# A nanobody against a PIN domain nuclease

The target is a PIN domain nuclease from a Bacteroidota toxin-antitoxin system. The site combines helical surfaces with neighbouring loops, and the binder is a 121-residue nanobody. All structures and effects on binding here are computer predictions, not measurements.

Target: MNLLLDTHIIIWFITNDDKLSKKIKDLIEDSKNKCFVSIASYWELSIKYTLGRLNLNSTIEEIFSIIEKSGFDILPITLNHIIQLSKLEHSHNDPFDRLMISQSIIEKLYMVSNDNYFPAYKIQLINK

Starting binder: QVQLVESGGGSVQAGGSLRLSCAASGYTLSGYAVAWFRQAPGKGDERVAVIRTKSGSTNYADSVKGRFTISQDNAKNTVYLQMNSLKPEDTALYYCASIKLGDDWTLDLNWGQGTQVTVSS

The two are predicted to dock like this:
Amino acid sequence: MNLLLDTHIIIWFITNDDKLSKKIKDLIEDSKNKCFVSIASYWELSIKYTLGRLNLNSTIEEIFSIIEKSGFDILPITLNHIIQLSKLEHSHNDPFDRLMISQSIIEKLYMVSNDNYFPAYKIQLINK
Amino acid sequence: QVQLVESGGGSVQAGGSLRLSCAASGYTLSGYAVAWFRQAPGKGDERVAVIRTKSGSTNYADSVKGRFTISQDNAKNTVYLQMNSLKPEDTALYYCASIKLGDDWTLDLNWGQGTQVTVSS
Repeated sequence: MNLLLDTHIIIWFITNDDKLSKKIKDLIEDSKNKCFVSIASYWELSIKYTLGRLNLNSTIEEIFSIIEKSGFDILPITLNHIIQLSKLEHSHNDPFDRLMISQSIIEKLYMVSNDNYFPAYKIQLINK
Repeated sequence: QVQLVESGGGSVQAGGSLRLSCAASGYTLSGYAVAWFRQAPGKGDERVAVIRTKSGSTNYADSVKGRFTISQDNAKNTVYLQMNSLKPEDTALYYCASIKLGDDWTLDLNWGQGTQVTVSS
């Protein structure tokens, strides 16, 4: 499967957090699956860091390095993703979530997220 | 001073075993996830094993499942990687990291410098 990981899933994975189920940990670790991280998640983390909502004893580059070393490919944003974003019917308030949903539709990826709003979209969703 | 230091690397023949240590000083590993990574020549980094020190929860890369075991000794403030049935493909620089996510989105990340493992056929 080709997976798109949301920002919380990424952080829970690199910290081996118990909020991330064994099912999802095993899916991410399975070498048959290709895992993507949207560049939007890196952007979201950068914003949290500058606003003081993400606190680091290290540099933001070191956090990005551990994400990269976890075997994830970066998914860039394209014009088709932005066009798809304008067509989403559900008015969910998180711009990063809405962009990742649009990317999952265009790129035909399985969206991995525990977010309560994602089930309302017509996407291939893996949660819990 | 906060430090994370690997030891136990070396040369071994295929089929052999090594035990790596990842020891922390200046802080307690309790509450951290501790991961072992490896960097083979000409390849990207790979996370081979992780332990969440609070729960004891572990996870392994497919390439090492059944051969490598991650464990902790809280009294020694140390995490171990027991590497059995070693193959030439396991030749790499092995390094550890400790990472903790606090309730307020505080990420505390410490890296080790690495210890070389060489497996000859």

On the target, the site includes helix residues Ile11, Thr15, Ile63, Ile66 and Lys69, and the loops Asn16 to Asp18 and Leu54 to Asn57. Numbering runs sequentially along each chain, without an antibody scheme. Every substitution is in the binder, and each round is compared with the reference, the best design so far.

## CDR3 and CDR2 at the helices and loops

Q: What happens when CDR3 takes Ile99 to Thr, Leu101 to Tyr and Asp104 to Pro?

A: The variant scores far below the reference and has no reliable pose. Ile99 rests against target Ile14, Thr15 and Ile66, while Leu101 and Asp104 only graze the surface. Threonine offers less hydrophobic bulk, tyrosine needs more room and proline restricts the backbone, so any could be responsible.

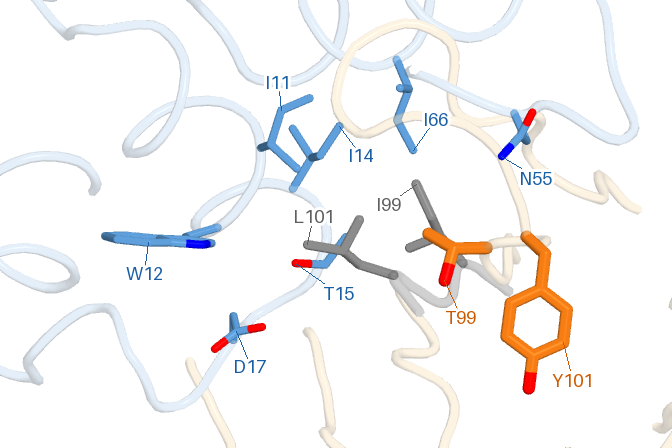
Ile99 to Thr and Leu101 to Tyr, overlaid on the reference pose near target Ile11, Ile14, Thr15 and Ile66, with old side chains gray, new ones orange and target residues blue. In every panel, a dashed line is a polar contact in that particular model; only those that persist from model to model count as bonds in the text.

Q: How do Arg52 to Phe and Ser57 to Asp in CDR2 fare with Thr106 to Tyr in CDR3?

A: Predicted affinity is about unchanged, so the reference stays. Phe52 keeps target Asn16 but exchanges Asp17 for Lys25. Asp57 trades a backbone hydrogen bond with target Asn16 for a salt bridge to Lys25, and Tyr106 extends along target Asn55 to Asn57. Binder Ala33 and Arg47 lose contacts, perhaps offsetting these gains.

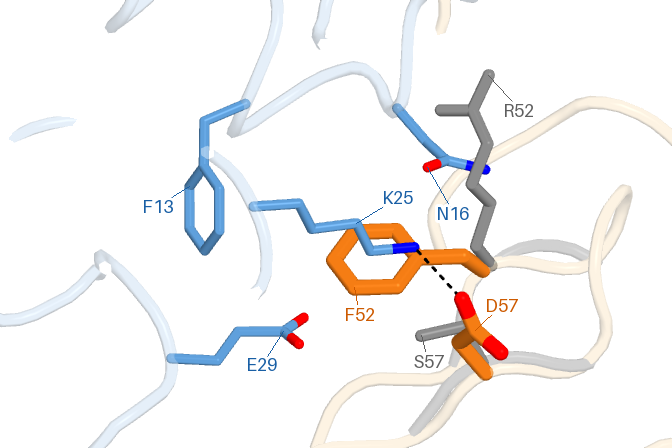
Arg52 to Phe and Ser57 to Asp near target Asn16 and Lys25, with the old binder overlaid on the new pose.

Q: What about Ile51 to Pro in CDR2, plus Asp104 to Leu and Leu109 to Arg in CDR3?

A: A large loss of affinity is expected, and the binder's placement becomes uncertain. Leu109 lies against target Glu62, Ile63 and Ile66, a largely hydrophobic patch that probably suits arginine poorly. Ile51 and Asp104 make little contact, but replacing them could disturb the binder's shape.

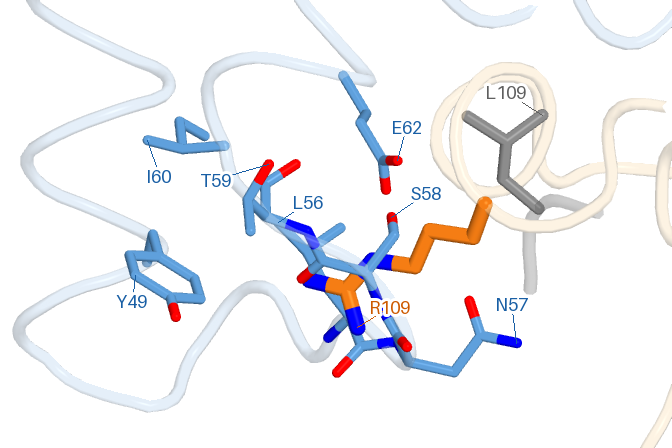
Leu109 to Arg, overlaid on the reference pose near target Leu56, Asn57 and Glu62.

Q: What does Ser55 to Arg do alone in CDR2?

A: It scores level with the reference and is not kept. Serine only brushes target Asp18, whereas arginine forms a salt bridge with it, and binder Arg52 loses target Asp17. An exposed charge pair may gain little over contact with water.

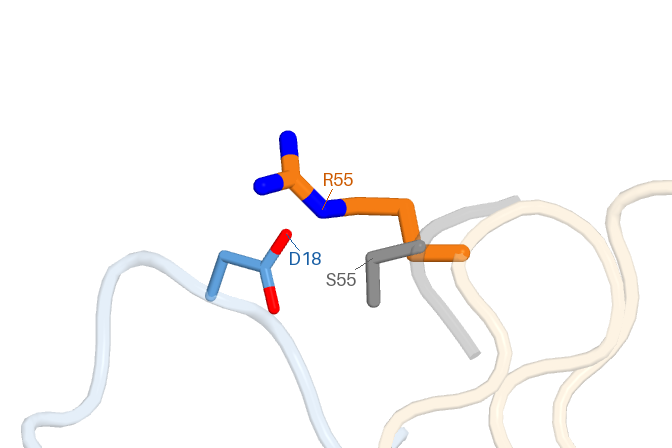
Ser55 to Arg beside target Asp18.

## The CDR3 backbone and the CDR2 rim

Q: What follows from Ser57 to Asp, Asp104 to Gly and Leu107 to Ile?

A: This design is predicted to bind more tightly and becomes the reference. Ile107 retains leucine's backbone hydrogen bonds with target Asn55 and Asn57 and its packing against Leu54, Leu56 and Ile63, and also reaches Ile11. Flexible Gly104 gains a backbone hydrogen bond to target Asn55, while Asp57 has no lasting contact. The CDR3 changes offer a plausible explanation, though neither is tested alone.

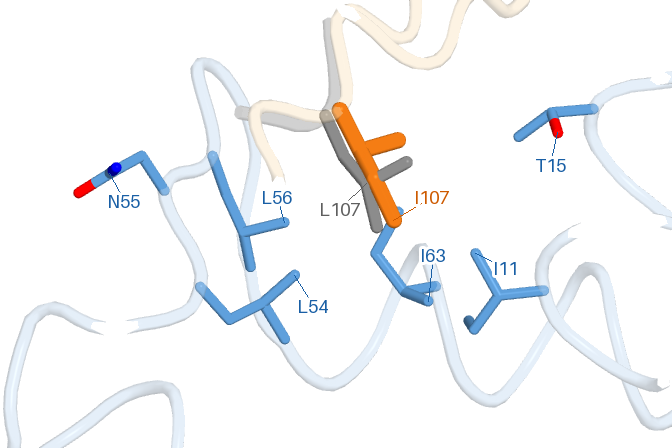
Leu107 to Ile among target Ile11, Leu54, Leu56 and Ile63.

Q: How does the binder respond to Val50 to Ser in CDR2, Gly104 to Tyr and Ile107 to Met?

A: It is predicted to bind much more weakly. Met107 touches the same target residues as isoleucine, and position 50 has no stable contact either way. Tyr104 loses the hydrogen bond to target Asn55. Bulk there may hinder the loop, but the contacts do not fully explain so large a drop.

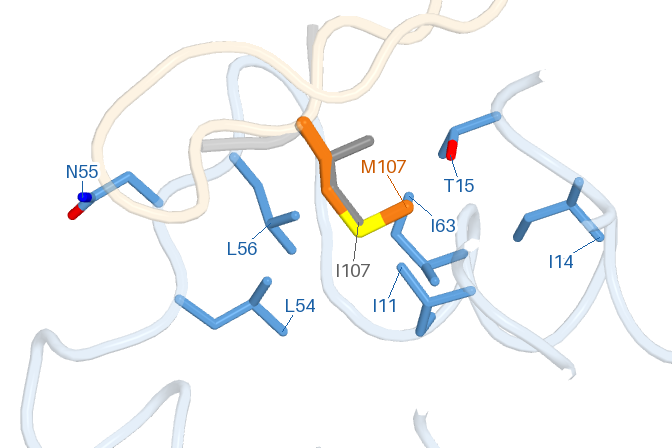
Ile107 to Met among target Ile11, Leu54, Leu56 and Ile63.

Q: What comes of combining Arg52 to Asp, Ser55 to Arg and Thr106 to Gln?

A: The combination is expected to enhance affinity and is carried forward. Arg55 pairs with target Asp18, and Asp52 stays against Asn16 despite that nearby negative charge. Gln106, like threonine, lies on target Asn55. Binder Asn110 gains a hydrogen bond to target Asn57 and Trp111 reaches Glu62, while Gly104 loses its bond. Since Arg55 alone made no difference earlier, any benefit from it probably depends on its surroundings.

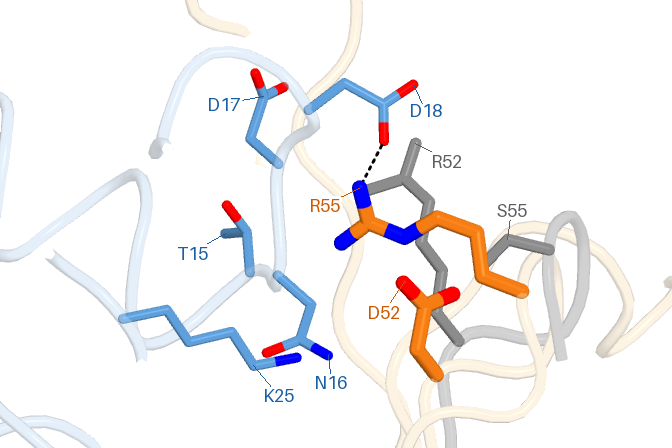
Arg52 to Asp and Ser55 to Arg near target Asn16, Asp17 and Asp18.

## Around target Asn57 and Thr15

Q: What is the effect of Asp108 to Tyr in CDR3?

A: This single substitution scores far below the reference, leaving no dependable pose. Asp108 hydrogen-bonds to target Asn57 and sits between the hydrophobic contacts of binder Ile107 and Leu109. A large ring probably forfeits that bond and may upset this stretch.

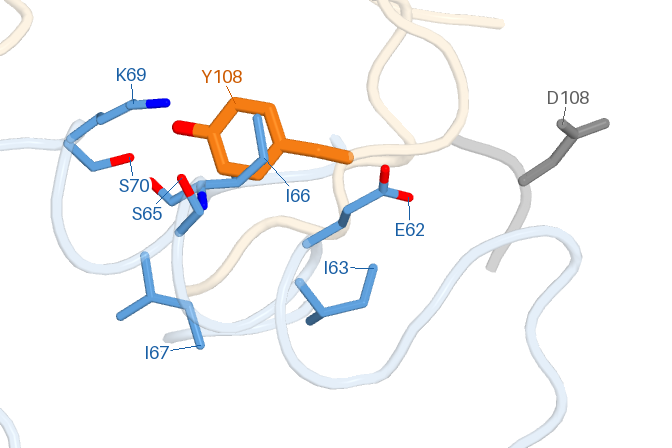
Asp108 to Tyr, overlaid on the reference pose near target Glu62, Ile63 and Ile66.

Q: And Ala33 to Tyr in CDR1, with Ile99 to Trp and Asp108 to Gln?

A: Together they are expected to reduce affinity sharply, and no convincing complex emerges. In the reference, Ala33 touches target Asn16, and Ile99 meets Ile14 and Thr15. Aromatic rings may crowd this region, while glutamine changes the reach and charge of the group that bonds to target Asn57.

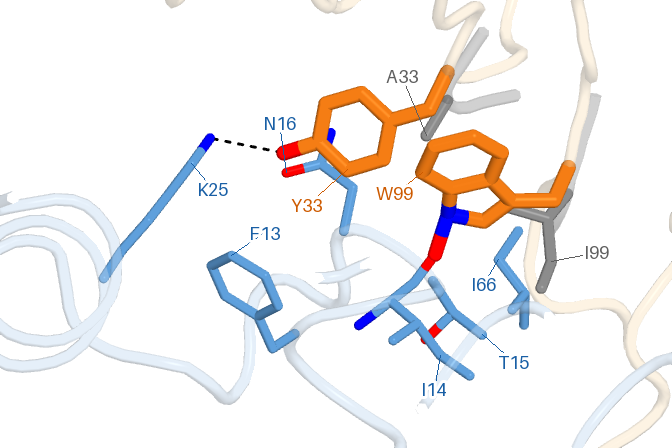
Ala33 to Tyr and Ile99 to Trp near target Ile14, Thr15 and Asn16.

## The loop from target Asn16 to Asp18 and its surroundings

Q: What does the charge reversal Lys54 to Asp do in CDR2?

A: Predicted binding holds about steady, and the reference is retained. The salt bridge from Lys54 to target Asp18 disappears, while binder Asp52 and Gly104 gain hydrogen bonds to target Asn16 and Asn55, respectively. The bridge appears dispensable.

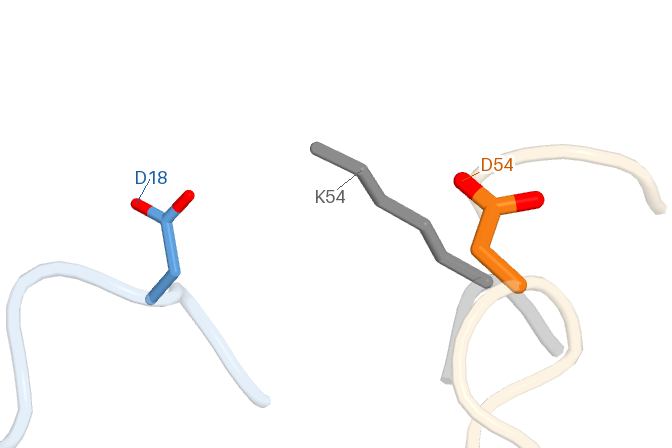
Lys54 to Asp beside target Asp18.

Q: How does Leu101 to Gln turn out?

A: The variant is predicted to bind more weakly. Leu101 now nestles against target Ile11, Thr15 and Asp17, but glutamine keeps only Thr15. Losing hydrophobic cover over target Ile11 is a likely cause.

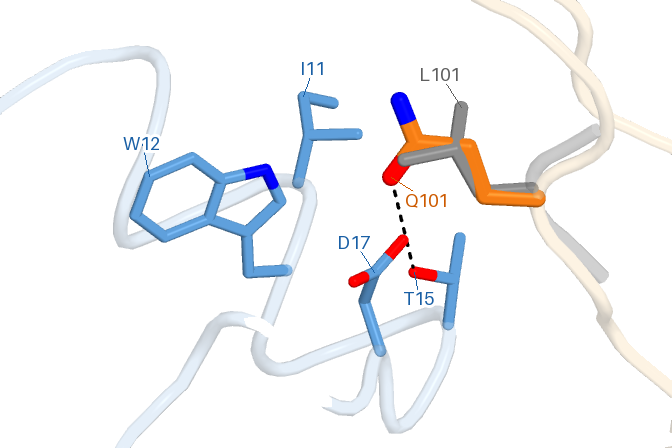
Leu101 to Gln near target Ile11, Thr15 and Asp17.

## The hydrophobic patch and its polar borders

Q: What results from Asp52 to Glu, Ile107 to Ser and Leu109 to Glu?

A: The design scores far below the reference, with its position unresolved. Serine and glutamate replace the hydrophobic side chains covering target Leu54, Leu56, Ile63 and Ile66, and Glu109 would bring a like charge toward target Glu62. These seem likelier causes than the longer acid near target Asn16, though the effects cannot be separated.

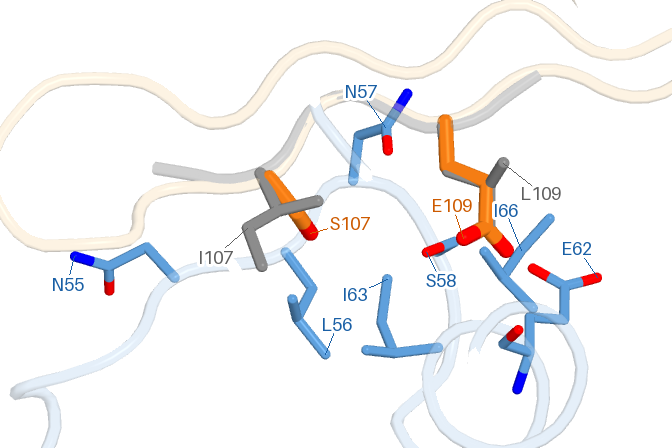
Ile107 to Ser and Leu109 to Glu, overlaid on the reference pose near target Leu56, Glu62, Ile63 and Ile66.

Q: Where do Arg55 to Asn, Leu101 to Ala and Asp108 to Asn lead?

A: They are expected to reduce affinity. Binder positions 54 and 55 lose their salt bridges to target Asp18, Ala101 retains only target Thr15, and Asn108 scarcely reaches target Asn57. The loss at 101 echoes the glutamine variant, but each substitution could contribute.

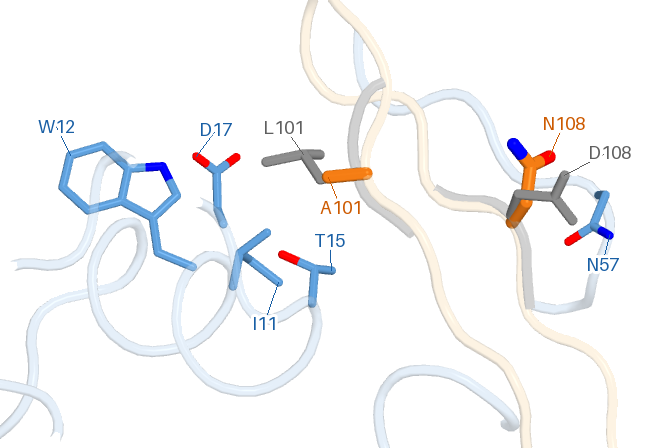
Leu101 to Ala and Asp108 to Asn near target Ile11, Thr15, Asp17 and Asn57.

## CDR1 and neighbouring loops

Q: What does Ala33 to Val bring?

A: It scores above the reference and replaces it. Valine rests on target Thr15, whereas alanine touched Asn16. Binder Asp52, Arg55 and Asp57 gain hydrogen bonds to target Asn16, although the salt bridges to Asp18 are lost. A modest increase in bulk may seat CDR2 better.

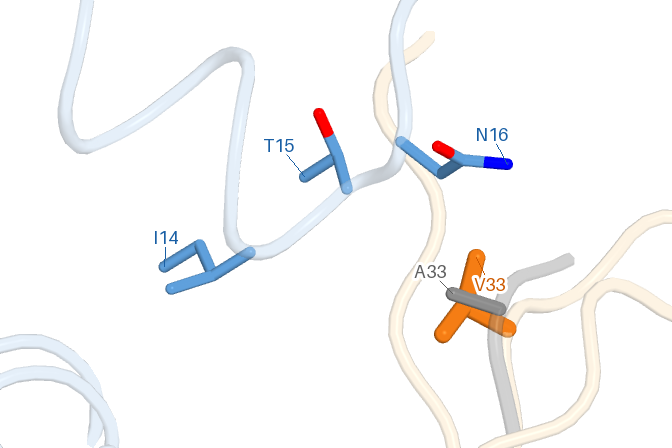
Ala33 to Val near target Ile14, Thr15 and Asn16.

Q: What about Thr28 to Lys, Lys54 to Asp and Asp103 to Glu, spread across the CDRs?

A: No clear change in affinity is predicted, so they are not adopted. None of these positions holds a persistent target contact before or after, which probably explains the tolerance.

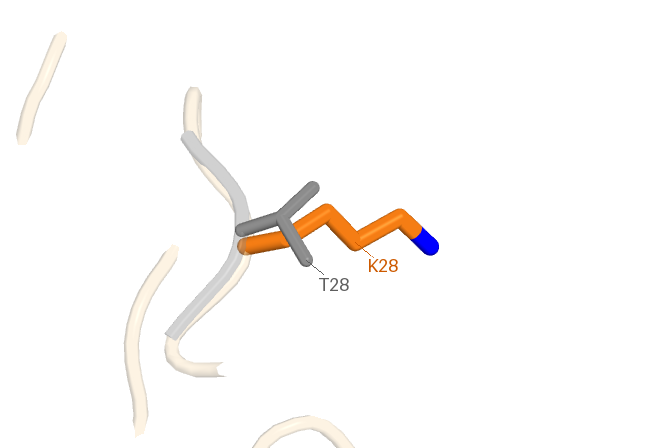
Thr28 to Lys, with no target residue close enough to be drawn.

## The complex as a whole

The best design comes from the Ala33 to Val round and also carries Asp52, Arg55, Asp57, Gly104, Gln106 and Ile107. It is predicted to bind much more tightly than the start, with a confidently modelled interface.

Final binder: QVQLVESGGGSVQAGGSLRLSCAASGYTLSGYVVAWFRQAPGKGDERVAVIDTKRGDTNYADSVKGRFTISQDNAKNTVYLQMNSLKPEDTALYYCASIKLGDGWQIDLNWGQGTQVTVSS

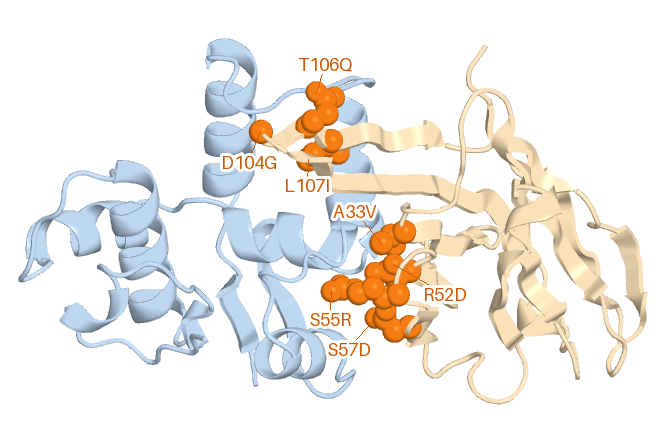
The final complex, with the target pale blue, the binder pale orange and side chains that differ from the start as orange spheres.

The predictions favor a CDR3 whose backbone pairs with target Asn55 and Asn57, with binder Trp105, Ile107 and Leu109 covering the hydrophobic surface around target Leu54, Leu56, Ile63 and Ile66. Between them, binder position 108 does best with aspartate bonded to target Asn57.

Near target Thr15, they favor branched hydrophobic side chains: binder Val33, Ile99 and Leu101. Target Asn16 takes hydrogen bonds from polar CDR2 residues, while salt bridges to Asp18 appear optional. Framework Phe37, Asp45, Tyr95 and Trp111, never varied, surround target Lys69.

The clearest substitutions to avoid are tyrosine at binder position 108 and glutamine at 101. Polar residues at 99, 107 or 109, aromatics at 33 or 99, and proline or large hydrophobic residues at 104 also accompany predicted losses, although only in combination with other substitutions.